# Designing a minibinder for clostridial enoyl-[acyl-carrier-protein] reductase

A histidine on a loop of the target meets side chains from two binder helices at once. The target is enoyl-[acyl-carrier-protein] reductase from Clostridia, an enzyme of fatty acid synthesis, and the site also includes several aromatic and charged residues.

Target sequence: MEKIALVTGSSRGIGKVIAEKLLLEGYTVYLHYCMNEELAKNTYEEFLNRKFKTRLICSDISNEDEIKKMFEKIKEESGYLDVLINNAASGVHKSIVDIRKRDWDFTFEVNARGTFLCSKYAVPLMKASTSLYKSIVNITSTGSQRYIPGYSLIGGTKAYIENLTKYMACELSSDGINVNAVSGGLVETDSLNYFQDKKLVIEEFKKRVPAGRLVVPEDIANLVSFLCNSNSEMIRGQTIVVDGGASLI

The starting binder has 66 residues in three helices: MSKSSEALLYTHELADKWGIEVTEKEFKKLSKAFEKAQRAERTNDAEKIEKAYQELLEVANKILFK

All structures here are predictions, and effects on binding are computed from them, not measured. Each candidate is made from and compared with the reference, the best design so far. Changes are always in the binder, and the target's residues are identified as such.

1. What do p.Glu35Ala and p.Phe65Asn do together? Glu35 in helix 2 only grazes target Lys94, while Phe65, near the binder's end, rests against target Gln196 and Asp197. The candidate comes out about level in the prediction, so the starting design remains the reference. Ala35 has no lasting contact, and Asn65 hydrogen-bonds to target Gln196. Gains and losses, here and elsewhere in the interface, may cancel.

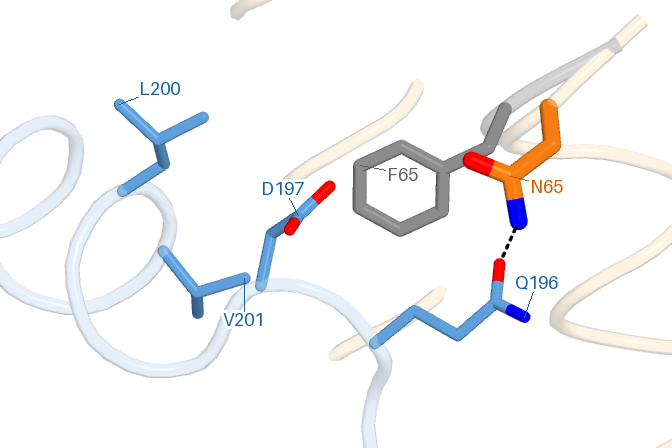
The p.Phe65Asn change is shown with the old side chain in gray, the new one in orange and target Gln196, Asp197, Leu200 and Val201 in blue. Here and below, any dashes link polar atoms that lie close in one sampled model; the description keeps to bonds found in a majority of the models.

2. How does p.Leu14Met fare in helix 1, where the leucine nestles against target Val201, Glu204 and Phe205? It comes out far behind in the prediction and is dropped. The binder cannot be placed reliably, so its new contacts are unknown. Possibly this patch suits branched leucine better than the longer, more flexible methionine.

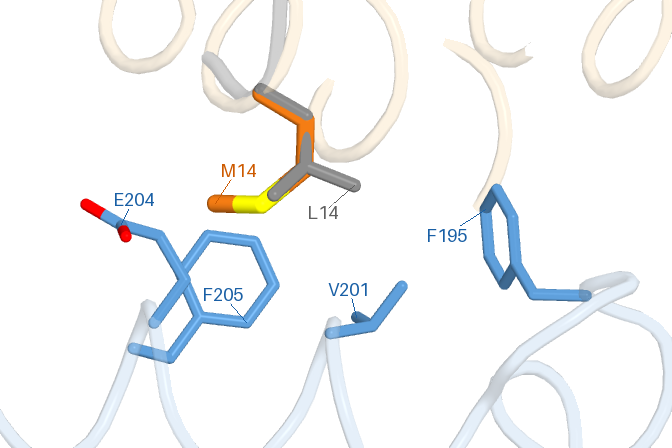
The p.Leu14Met candidate is laid onto the reference pose beside target Phe195, Val201, Glu204 and Phe205.

3. Glu50 in helix 3 hydrogen-bonds to target Tyr194, so what follows from p.Glu50Leu? The candidate is expected to be a weaker binder and is set aside. No trustworthy arrangement of the complex emerges, though leucine's inability to form that side-chain bond is a plausible cause.

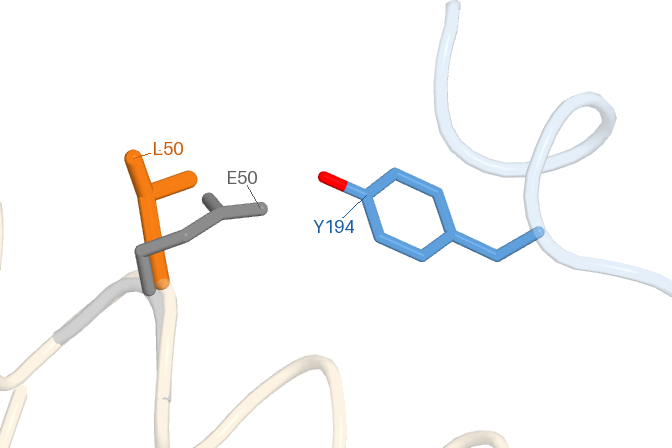
Target Tyr194 is drawn with p.Glu50Leu, overlaid on the reference pose.

4. What about p.Thr43Gln, at a loop position that just brushes target Met35 and Asn36? This change is predicted to destabilize the complex, and the reference stands. The binder's placement becomes uncertain, and the threonine's faint contacts do not explain why.

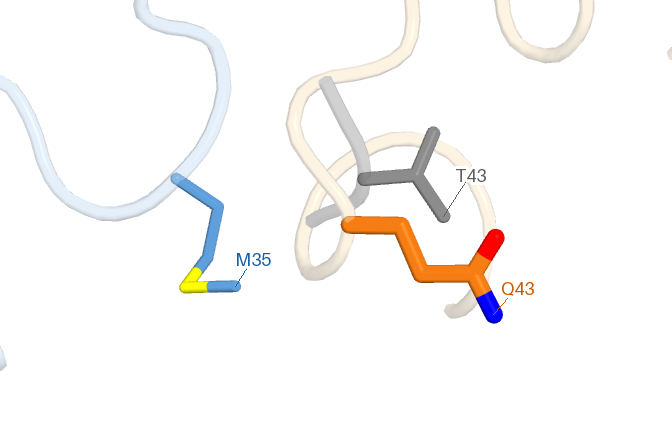
Superimposed on the reference pose, p.Thr43Gln appears with target Met35.

5. What happens when p.Leu57Gly removes a helix 3 side chain lying against target Tyr194 and Phe195? The candidate comes out ahead in the prediction and becomes the reference. Gly57 hardly reaches target Tyr194, but binder Lys3 and Glu6 gain salt bridges to target Asp190 and Arg12, respectively. Glycine usually costs helix stability, yet less bulk here may let the binder settle more favorably.

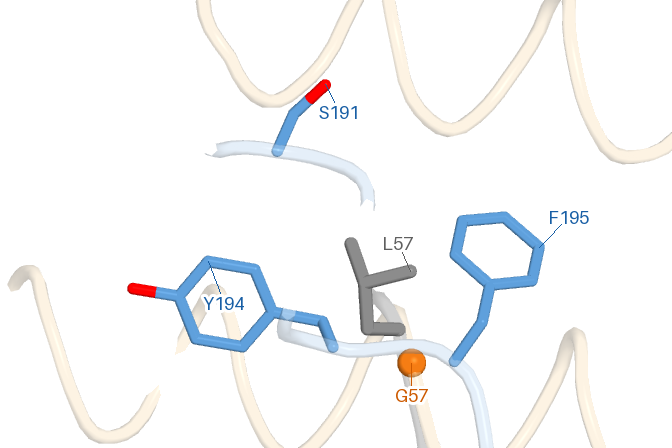
The p.Leu57Gly change is seen with target Ser191, Tyr194 and Phe195.

6. How much does p.Lys3Gln matter, given that the lysine pairs with target Asp190 and touches target Arg12 and Ser191? Binding is expected to be about as strong as before, and Lys3 stays. Gln3 keeps only the contact with target Arg12, which suggests that the salt bridge adds little by itself.

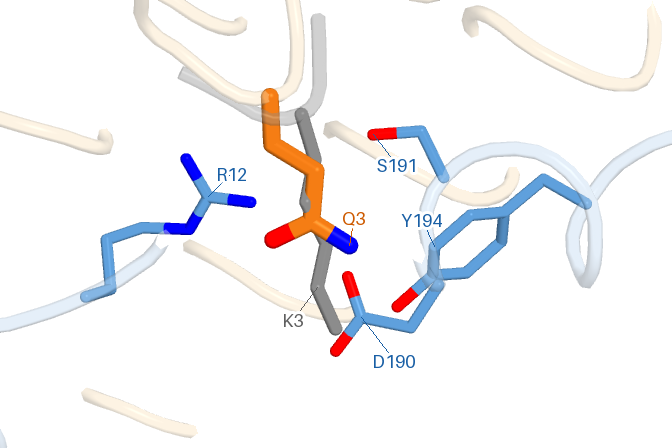
Target Arg12, Asp190, Ser191 and Tyr194 are drawn around p.Lys3Gln.

7. Leu64 in helix 3 leans on target Phe195, so what does p.Leu64Val do? The predicted stability of the complex is about the same, and the reference is retained. The shorter valine nearly loses contact with that ring, which binder Leu14 now meets and binder Ala7 leaves. Packing here seems able to redistribute.

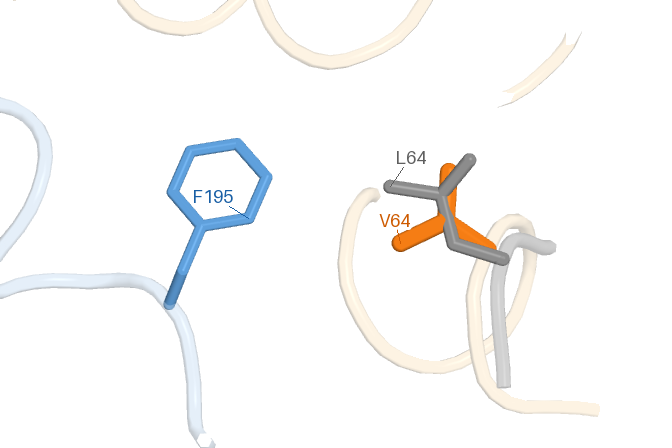
The p.Leu64Val change appears beside target Phe195.

8. What is the effect of p.Leu14Ser, with the leucine now contacting target Val201 and Phe205? A weaker binder is expected, so Leu14 is kept. Serine reaches only target Phe205, and the contacts of binder Tyr10 shift. A small polar group probably covers this hydrophobic patch poorly. Taken with methionine, the result suggests that shape matters as well as hydrophobicity.

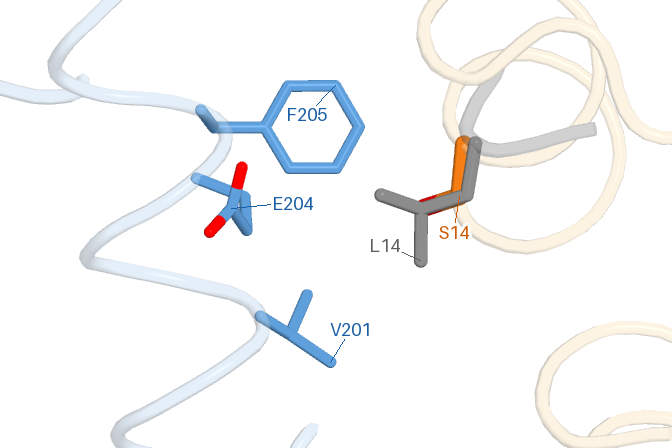
Target Val201, Glu204 and Phe205 accompany p.Leu14Ser.

9. How do p.Leu30Tyr and p.Gly57Tyr fare as a pair? Leu30 in helix 2 touches target His93, and Gly57 skims target Tyr194. The pair falls behind in the prediction and is not kept. The binder adopts a different pose, in which Tyr30 has no consistent partner and Tyr57 lies against target His93, Lys94, Pro149 and Gly150, hydrogen-bonding to that glycine's backbone. The added bulk may not fit the earlier arrangement, but neither change can be blamed alone.

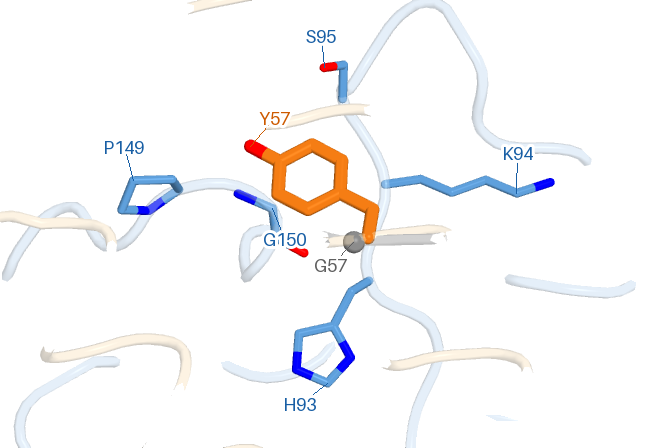
With the old binder laid onto the new pose, p.Gly57Tyr is shown by target His93, Lys94, Ser95, Pro149 and Gly150.

10. What comes of p.Lys17Ile in helix 1, where the lysine lies against target Arg208, another positive residue? The change is predicted to stabilize the complex and enters the reference. Ile17 contacts target Glu204, Phe205 and Arg208. It probably relieves charge repulsion while adding nonpolar surface beside the aromatic ring.

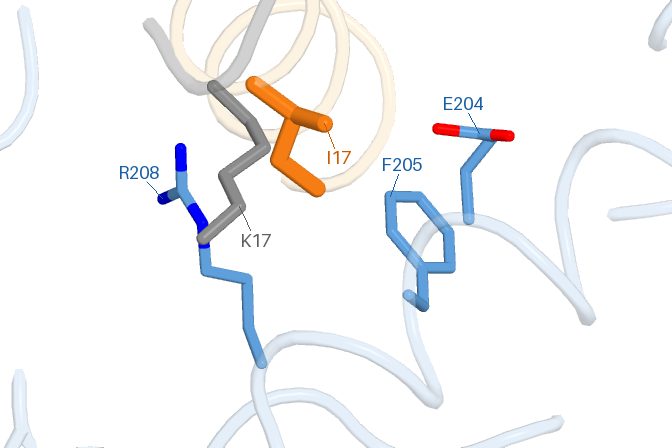
The p.Lys17Ile change is drawn with target Glu204, Phe205 and Arg208.

11. Leu8 in helix 1 sits against target His93, so how does p.Leu8Phe compare? It comes out behind in the prediction, and leucine remains. Phe8 still meets the histidine and binder Ser5 gains a hydrogen bond to it, but binder His12 and Phe27 lose their hold on it. The larger ring appears to disturb neighbors that share this target residue.

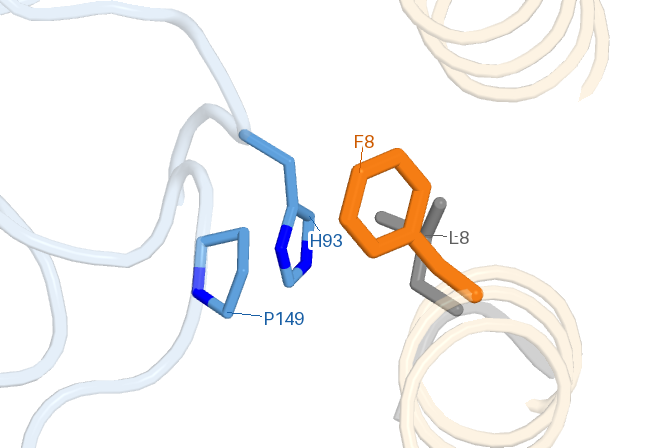
Target His93 and Pro149 are shown with p.Leu8Phe.

12. What does p.Ala46Arg do in helix 3, where alanine makes only glancing contact with target Glu38? The prediction puts it roughly even with the reference, and it is not adopted. Arg46 forms a salt bridge with that glutamate, but the cost of ordering and partly dehydrating a long charged side chain may offset the attraction.

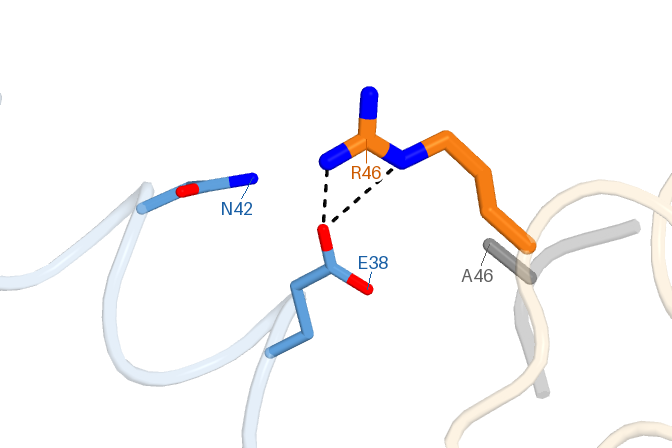
The p.Ala46Arg change is pictured with target Glu38 and Asn42.

13. How does the complex respond to p.Asn44Asp, at a loop residue hydrogen-bonded to the backbone of target Glu37? Its predicted stability is essentially unchanged, and Asn44 stays. Asp44 bonds to the backbones of target Glu37 and Glu38 but brings negative charge near both glutamates. The two effects may balance.

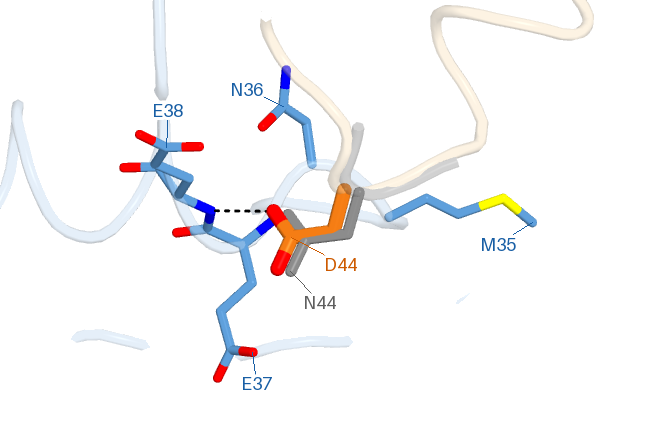
Target Met35, Asn36, Glu37 and Glu38 are drawn alongside p.Asn44Asp.

14. What results from combining p.Thr11Ile and p.Phe34Arg? Thr11 in helix 1 scarcely reaches target Phe195, while Phe34 in helix 2 presses on target Val92 and His93. The candidate is expected to be a much weaker binder and is discarded. Ile11 rests on target Phe195, and Arg34 trades the ring's contacts for a hydrogen bond to the backbone of target Gly91. Binder His12 and Phe27 also let go of target His93. Disruption around that histidine is a likely cause, although neither change is tested separately.

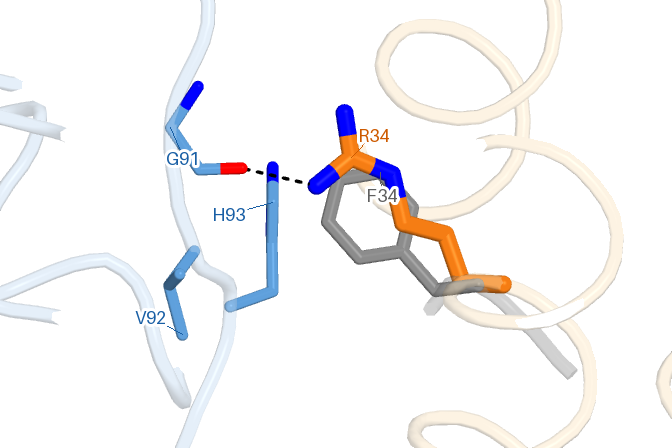
The p.Phe34Arg change appears with target Gly91, Val92 and His93.

15. Where do p.Glu35Asn and p.Gln38Thr, both in helix 2, leave the design? Glu35 has no regular target partner, while Gln38 hydrogen-bonds to target Ser90 and the backbone of target Gly91. Together they come out ahead in the prediction, and both are carried forward. Asn35 bonds to the backbone of target His93, Thr38 only brushes the glutamine's former partners, and binder Phe34 gains contact with target Ile154. Shorter polar side chains may fit this target loop better, though the credit cannot be divided.

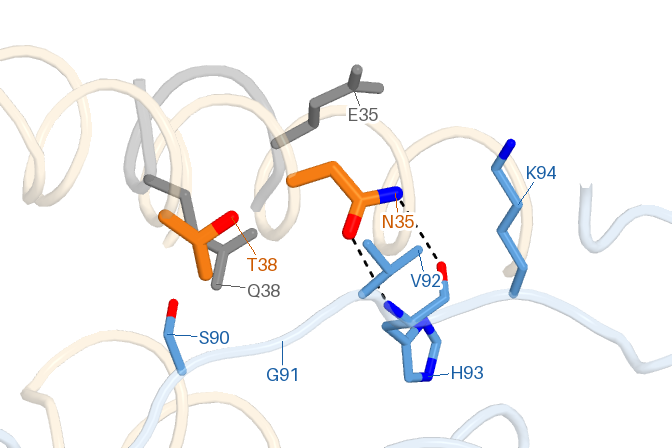
Both p.Gln38Thr and p.Glu35Asn are shown along target Ser90, Gly91, Val92, His93 and Lys94.

16. What does p.Ala7Ile do in helix 1, where alanine touches target Phe195? The candidate is expected to be a stronger binder and becomes the reference. Ile7 reaches target Tyr194 as well as Phe195, probably filling space beside the two rings that a methyl group leaves open.

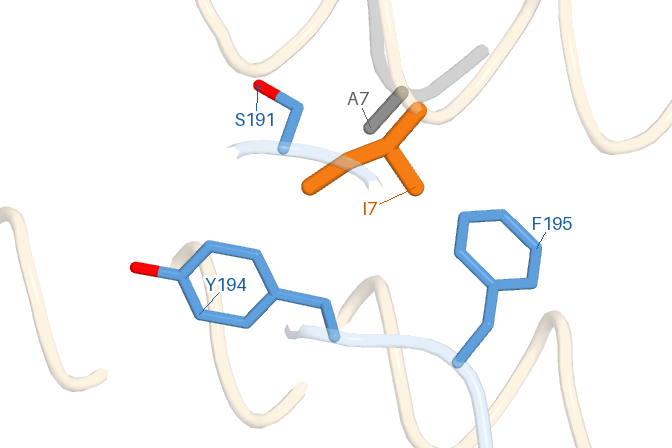
Target Ser191, Tyr194 and Phe195 are drawn with p.Ala7Ile.

The best design of the series carries p.Ala7Ile, p.Lys17Ile, p.Glu35Asn, p.Gln38Thr and p.Leu57Gly. It comes out far ahead of the start in the prediction, and its interface is modelled with confidence.

Final sequence: MSKSSEILLYTHELADIWGIEVTEKEFKKLSKAFNKATRAERTNDAEKIEKAYQELGEVANKILFK

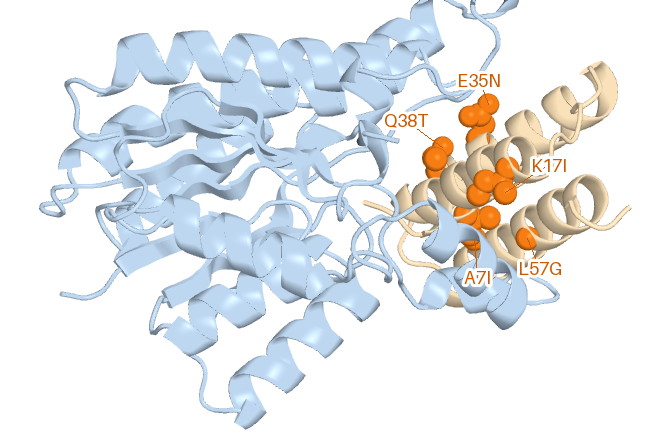
The whole final complex shows the target in pale blue and the binder in pale orange, with orange spheres for side chains that differ from the start.

Around target His93, the predictions favor a closely fitted group of binder residues: nonpolar Leu8, Phe27 and Phe34 for packing, and His12, Ser31 and Asn35 for hydrogen bonds. Asn35 is supported only in combination with Thr38. Both candidates that pull His12 and Phe27 off the histidine fall behind, which argues against a larger ring at position 8 and, less certainly, arginine at 34.

Near target Phe205, the predictions favor branched hydrophobic side chains: leucine at binder position 14 rather than methionine or serine, and isoleucine at 17 rather than a lysine facing target Arg208. Binder Tyr10 also packs and hydrogen-bonds extensively here, although no candidate varies it.

Beside target Tyr194 and Phe195, the favored binder has isoleucine at 7, a hydrogen-bonding glutamate at 50 and minimal bulk at 57. In the loop before helix 3, threonine is preferred to glutamine at 43. Salt bridges from positions 3 and 46 make little predicted difference, so the fit around the target's histidine and aromatic rings appears to matter more.